Minibinder design against FlgN

The surface in question is a largely helical face of the flagellar protein FlgN from Bacillaceae, where leucines and other hydrophobic side chains lie among polar and charged ones. Our binder has 63 residues. Every structure and binding effect here comes from prediction, not measurement.

Target: MSAEKLIKNLEKLLQLHQNLHKITLQKTESLKSENIEELKELLKKEQMFVQAIKQLEAERVQVTSEFLGHAENLTLSACIEKSSGHEKQSLERIANEFTEVMEKLTAANQLNRDLTQQALQFVSISLDMLMPQESLTNYNRPDGNKTQSDIKRRSLFDSQA

Starting binder: QDLYDYYRAFKSYGGDDEESKRAARVARRLFALLDRTDDEDLKEAAKEAIILIILLAFQQQLQ

In silico complex, binder last:
């Protein structure tokens, strides 16, 4: 039984994750330079790669089941154990490269999460300087007609109920 | 308008942890700022900060 379809699918998945890692590194630089327009573009690209990965992962499940001859324990390790020769060597290489890219993606995503939280902390401090607490008690998306006195009357009404 | 709808779509990826709660509070303050000011430079800064909150929510989806 040939692993050729499985190997082709996994190589496409690997390339997509490597491309996603490149985008993630670009997000790190955009966060450091506060380039919001680049961040918006990178978000769009990231969503495109995530969608492509989702499609290929569904195909991977089907192709893996066909290769193993059953629908249970559909792991890359199981495929490697069933394979031999050149195909086994290819699957082992792909497994090693997947491990490497997933470790790099995890670390880069955590760094980007930390940088984004630091930026939001700065925004929160800036908001405290610009908008003292009284303006933040109860926000809804306004229709444009409400005044401060209308908001105050509603709050009194709520407390009586 | 479009920014609020986009934020609402991504808000569901945030959890109940303290970081997600903090981001939600900042988002509420930023939308209040957008409604209360005529300063176009301040409005643009608030919109950019909302993009950071959306990025955080999307980041949580990827983990």
């Amino acid at each position: 039984m040939s692993a050729e379809k499985l190997i082709k699918n996994l190589e496409k998945l690997l390339q997509l994750h490597q491309n996603l890692h490149k985008i993630t590194l670009q997000k790190t630089e955009s966060l450091k330079s506060e380039n919001i327009e680049e961040l918006k573009e990178l978000l769009k690209k990231e969503q495109m790669f995530v969608q492509a990965i989702k499609q290929l992962e569904a195909e991977r499940v089907q192709v893996t089941s066909e290769f193993l001859g059953h629908a249970e324990n559909l792991t890359l390790s199981a495929c490697i154990e069933k394979s031999s020769g050149h195909e086994k060597q290819s699957l082992e290489r792909i497994a090693n490269e997947f491990t490497e890219v997933m470790e790099k993606l995890t670390a880069a995503n955590q760094l980007n999460r930390d940088l984004t939280q630091q930026a939001l902390q700065f925004v929160s401090i800036s908001l405290d300087m610009l908008m003292p607490q009284e303006s933040l008690t109860n926000y809804n998306r306004p229709d444009g007609n409400k005044t401060q006195s209308d908001i105050k009357r509603r709050s009194l009404f709520d407390s009586q109920a | 308008q479009d920014l609020y709808d986009y934020y609402r779509a991504f808000k569901s990826y945030g959890g109940d942890d303290e970081e997600s709660k903090r981001a939600a509070r900042v988002a509420r303050r930023l939308f209040a700022l957008l409604d209360r000011t005529d300063d176009e430079d301040l409005k643009e800064a608030a919109k950019e900060a909302i993009i950071l909150i959306i990025l955080l929510a999307f980041q949580q989806q990827l983990q």

Each mutant is compared with the template, the best design so far. Swaps always refer to the binder.

1. Q: Does E19I+I53V give better predicted affinity than the starting design has? A: Yes, better affinity. The start has no reliable placement on FlgN. Now binder Ile19 rests against target Arg113, Thr116 and Gln117, and binder Val53 against target Leu120. Both offer hydrophobic surface that may help seat the binder. This becomes the template.

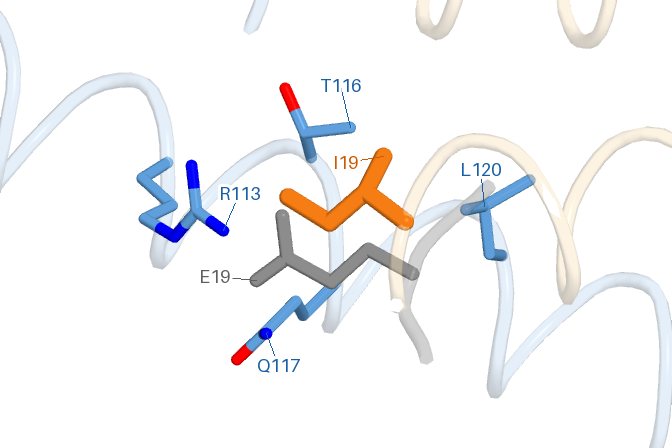
E19I near target Arg113, Thr116, Gln117 and Leu120, with the old binder laid onto the new pose; old side chains are gray, new ones orange and target residues blue. These views use one predicted model apiece and draw its polar contacts as dashes; the text counts only contacts that most of the models share.

2. Q: What is the expected binding outcome of A9M+F58Y+Q60V? A: Probably improved binding. Binder position 60 trades target Arg113 for Thr116, which binder Ile19 releases. Valine may suit that threonine's methyl group. Position 58 loses its faint touch on target Leu43, and position 9 makes no lasting contact either way. All three swaps carry forward.

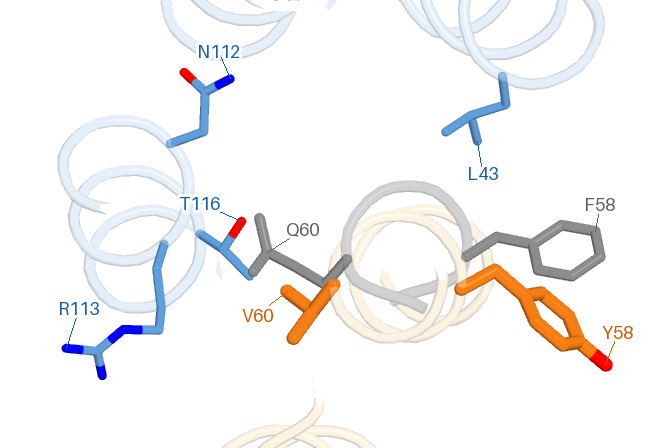
Q60V and F58Y with target Leu43, Asn112, Arg113 and Thr116.

3. Q: Imagine the template with Y6V+F10H. How would its predicted affinity compare? A: Roughly unchanged. The old aromatic rings both meet target Met102, and binder Phe10 also reaches Leu105; their replacements hold neither. New contacts with target Gln121, Ser149 and Arg153 may compensate. We keep the template.

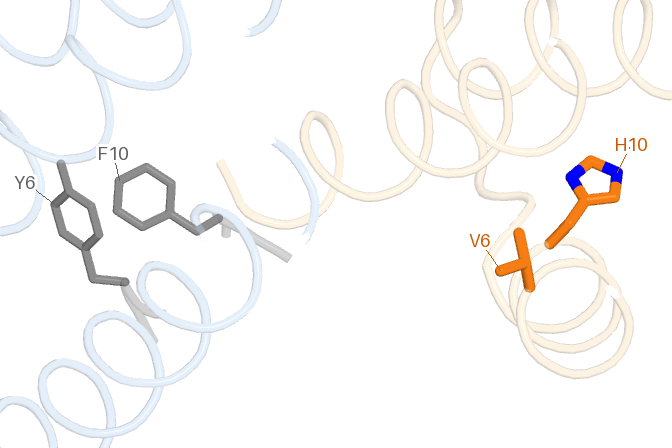
F10H and Y6V, with the old binder laid onto the new pose and no target residue close enough to draw.

4. Q: Does Y13G+L55N make a better or a worse binder in the model? A: A worse binder. Binder Leu55 lies against target Lys40 and Leu43, whereas polar asparagine keeps only Lys40. Gly13 gives up a slight contact with target Arg113, and the pose moves. Lost hydrophobic cover may outweigh a new salt bridge from binder Asp41 to target Arg153. Both swaps are dropped.

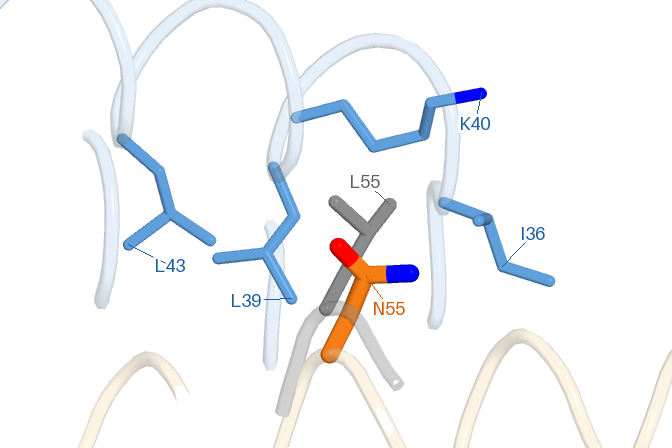
L55N with target Ile36, Leu39, Lys40 and Leu43.

5. Q: Is predicted binding worse or better with K21R+E48K+L52W? A: Better. Binder Leu52 reaches only target Ile36, while tryptophan's broad ring also covers Leu31 and Glu34, a plausible source of the gain. Position 48 still just grazes Ile36, and position 21 stays out of contact. The pose adjusts, and binder Asp17 forms a salt bridge with target Arg113. This is our new template.

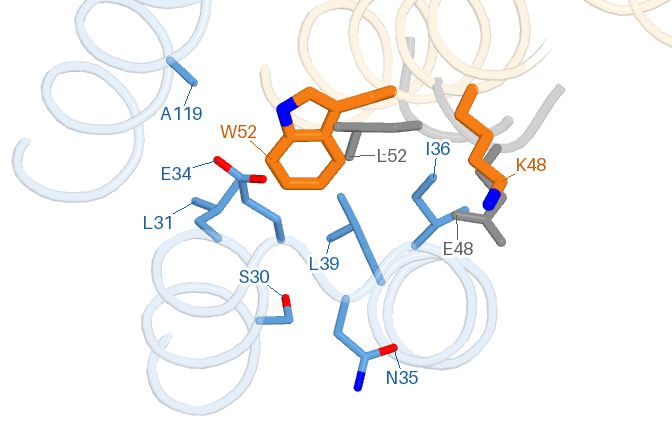
L52W and E48K with target residues including Leu31, Glu34, Ile36 and Leu39.

6. Q: Is L3V+S20T expected to favour binding or disfavour it? A: It favours it. Neither position holds the target before or after, so direct contacts cannot explain this. Elsewhere, binder Arg22 gains contact with target Leu120 and a hydrogen bond to Gln121, while the Asp17 salt bridge goes. Both swaps join the template.

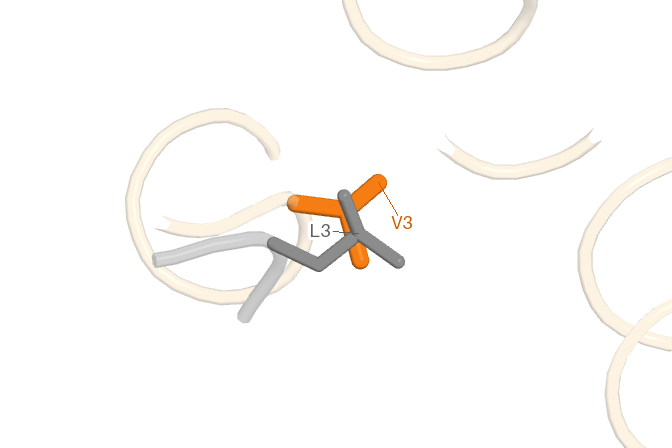
L3V, with no target residue close enough to draw.

7. Q: Does V53I+L55R give better predicted affinity than the template has? A: No, far poorer affinity. Binder position 53 keeps target Leu120 and Val123. Arg55 gains a salt bridge to target Glu37 and a hydrogen bond to the Ile36 backbone, but puts positive charge beside Lys40, which leucine simply leans on. Repulsion may contribute, as may the bulkier Ile53. The template stands.

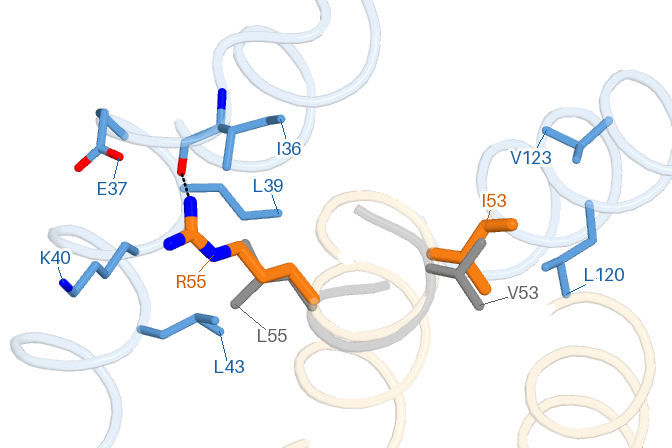
L55R and V53I with target residues including Ile36, Glu37, Lys40, Leu120 and Val123.

8. Q: What should we expect from L30M+L55I? A: Probably greatly diminished binding. Binder Leu30 spans target Val123 and Leu127; methionine keeps only Leu127. Ile55 adds target Ile36 and Leu39 to Lys40, yet the pose moves and binder Arg22 loses its hold on target Gln117, Leu120 and Gln121. Shape seems to matter even among hydrophobic residues. Neither swap is kept.

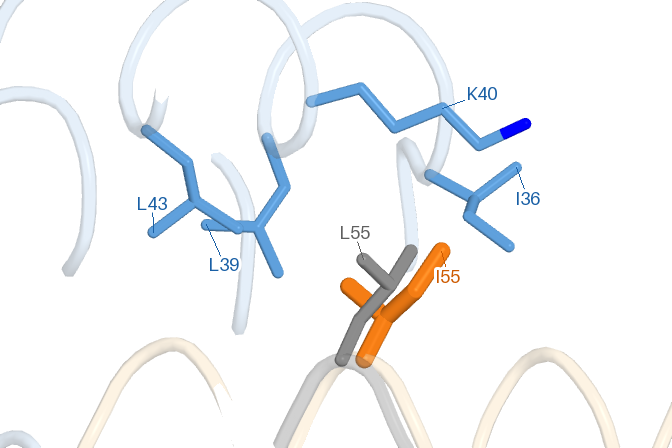
L55I with target Ile36, Leu39, Lys40 and Leu43.

9. Q: Picture a version differing only by I19M+R22Q+A24K. How would its modelled affinity compare? A: Lower than the template's. Binder Arg22 hydrogen-bonds to target Gln117 and Gln121, while the shorter glutamine retains only contact with Leu120. Met19 adds target Thr116, and position 24 stays clear of the target. The lost reach may cost something, but three swaps share this result. We keep the template.

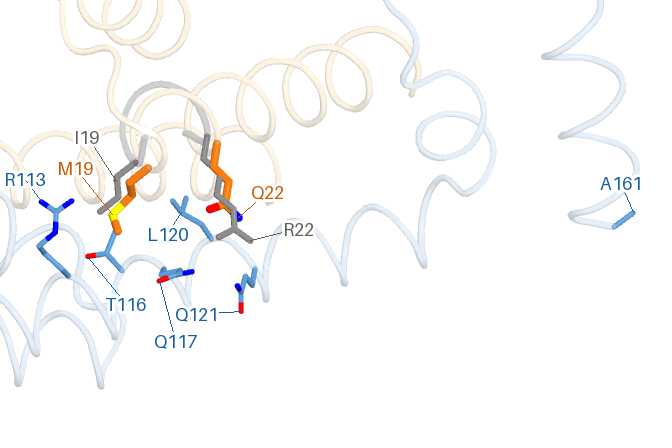
I19M and R22Q with target residues including Arg113, Thr116, Gln117, Leu120 and Gln121.

10. Q: Would you expect R22H+R29H+R36P to make a better or a worse binder? A: A much worse binder, with no dependable pose. In the template, binder Arg29 hydrogen-bonds to target Ser124, lies along Leu127 and pairs with Asp128. Arg22 holds the two target glutamines, and Arg36 meets target Met131. Histidine is shorter and mostly neutral, and proline may disrupt the binder's second helix. All three are discarded.

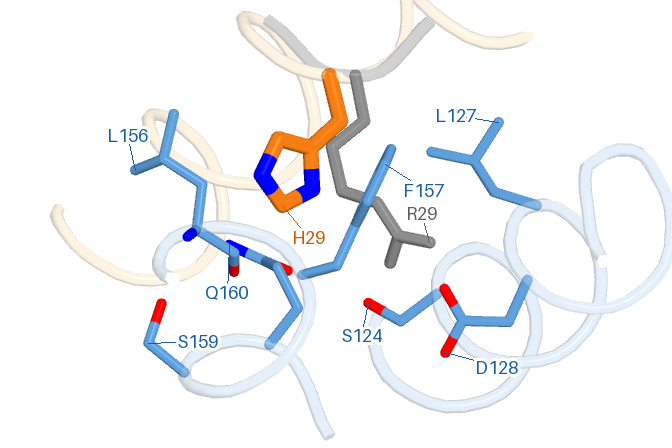
R29H with target residues including Ser124, Leu127 and Asp128.

11. Q: Is modelled binding worse or better with E18F+R29H+L55M? A: Far worse. Binder His29 only brushes target Leu127, losing arginine's bonds to Ser124 and Asp128, and binder Arg22 loses its hydrogen bonds too. Phe18 gains a faint touch on target Gln117, and Met55 adds Leu43 to Lys40, apparently too little in return. The template stays.

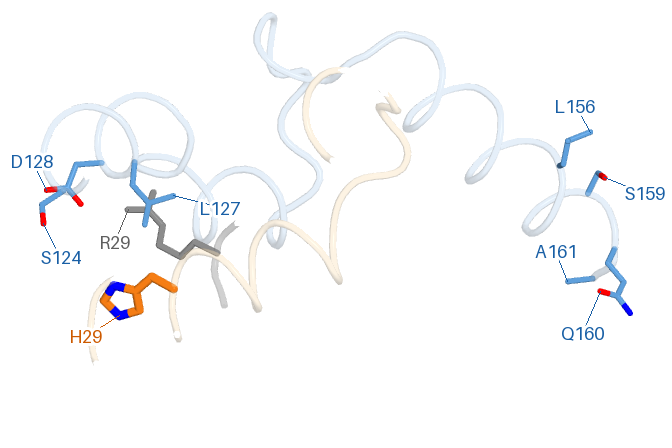
R29H with target residues including Ser124, Leu127, Asp128 and Gln160.

12. Q: Does R29H+Q63Y favour or disfavour predicted binding? A: It strongly disfavours it. Binder His29 meets target Leu136 in place of arginine's partners. Tyr63 leaves glutamine's contacts with target Asn109 and Arg113 for His17, Leu20, Val50 and Leu105. Every mutant carrying R29H has fallen sharply, which implicates Arg29, though the swap never comes alone. We keep the template.

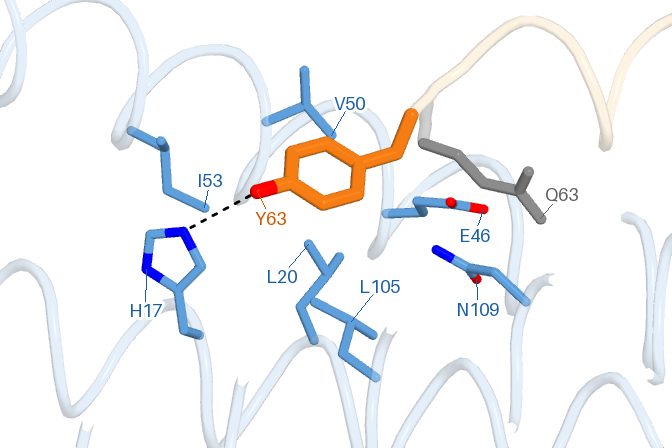
Q63Y with target residues including His17, Leu20, Val50, Leu105 and Asn109.

13. Q: Does E18D+R22E+I51F improve on the template's predicted affinity? A: No, poorer affinity. Binder Glu22 keeps target Leu120 but loses both glutamines, and position 18 remains out of contact. Phe51 turns a graze of target Ile36 into fuller contact with Ile36 and Lys40, while binder Leu33 leaves target Leu127. A carboxylate may sit poorly beside Leu120. None of these is kept.

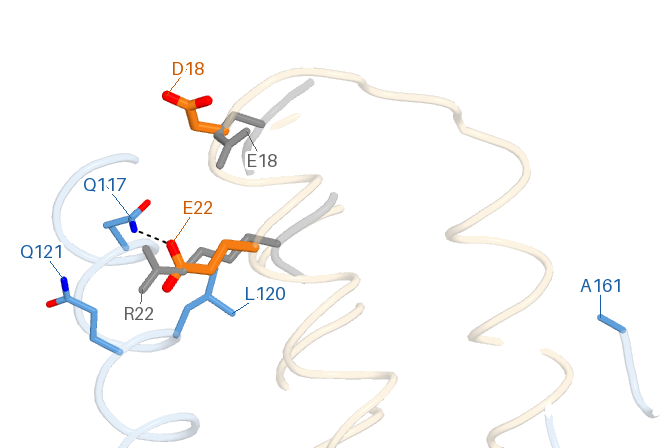
R22E and E18D with target Gln117, Leu120, Gln121 and Ala161.

14. Q: What is the expected outcome of R25I+L33S? A: Probably diminished binding. Binder Leu33 spans target Leu127 and Met131, whereas small, polar serine keeps only Met131, presumably covering this hydrophobic patch less well. Position 25 has no lasting contact in either form, and binder Arg22 loses its hydrogen bonds. The template is unchanged.

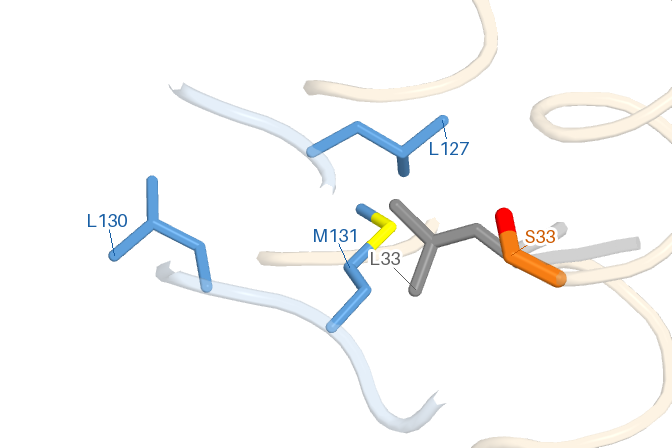
L33S with target Leu127, Leu130 and Met131.

15. Q: Imagine the template with R22Q+L33F+L56M. How would its computed affinity compare? A: Comparable. Binder Gln22 again loses the target glutamines, but Phe33 adds target Leu130 to Leu127 and Met131. Position 56 keeps target Thr116 and exchanges Leu120 for Leu31 and Ala119. Wider hydrophobic cover may offset the losses. We keep the template.

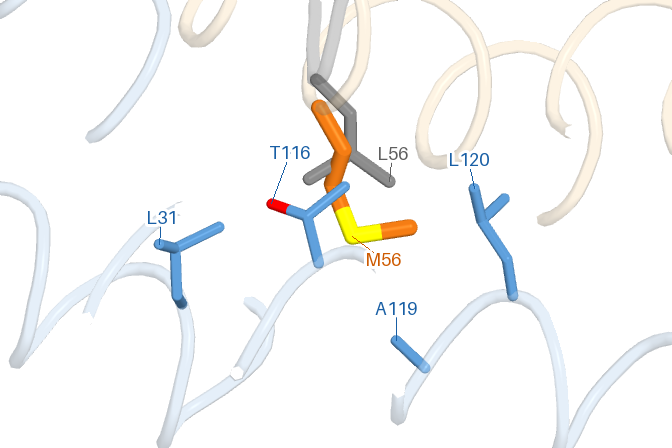
L56M with target Leu31, Thr116, Ala119 and Leu120.

16. Q: Does R22M+Y58K make a better or a worse binder in the model? A: A better binder. Binder Met22 gives up arginine's hydrogen bonds yet still lies against target Leu120 and Gln121. Lys58 keeps target Leu43 but loses tyrosine's hydrogen bond to Gln47, and the pose shifts. So those bonds look dispensable; position 22 may mainly need a long, largely hydrocarbon side chain. Both swaps carry forward.

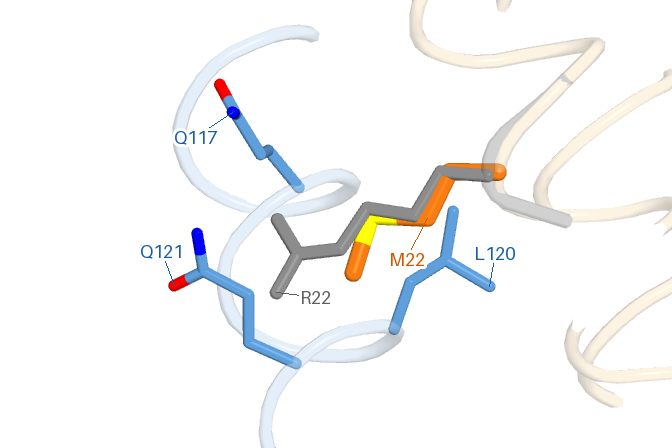
R22M with target Gln117, Leu120 and Gln121, the old binder laid onto the new pose.

Mutant 16 is the best design overall, with a confidently modelled interface and far better predicted binding than the start.

Final binder: QDVYDYYRMFKSYGGDDEITRMAARVARRLFALLDRTDDEDLKEAAKKAIIWVILLAKQVQLQ

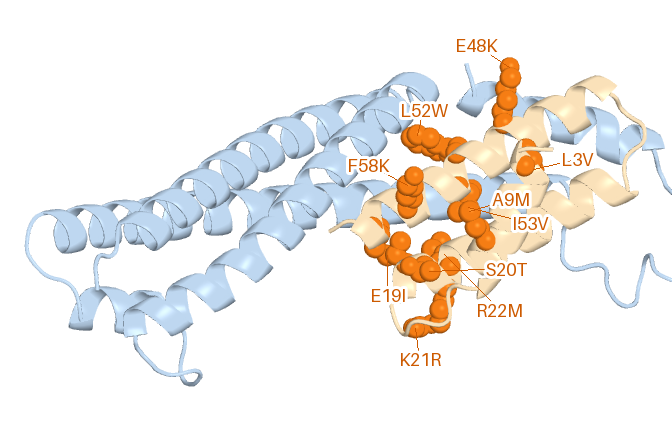
The final complex, with the target pale blue, the binder pale orange and side chains that differ from the start as orange spheres.

What does FlgN want from a binder? The predictions favour hydrophobic cover along the target helix from Arg113 to Met131. Binder Ile19, Met22, Val26, Leu30 and Leu33 supply it from the second helix, and Val53, Leu56 and Val60 from the third. Around target Leu31, Ile36, Lys40 and Leu43, they favour a large aromatic at binder position 52 and leucine at 55. Binder Leu42 and Ala45 cover target Phe157.

Among polar contacts, binder Arg29 has the strongest support, reaching target Ser124 and Asp128. The final model also pairs binder Asp17 with target Arg113 and binder Asp39 with target Arg153, and binder Gln59 hydrogen-bonds to target Lys27 and Thr116.

The predictions argue against histidine at binder position 29, glutamate at 22, serine at 33 and replacing Leu55, even with another hydrophobic residue. Since every mutant combines swaps, each of these preferences remains an inference.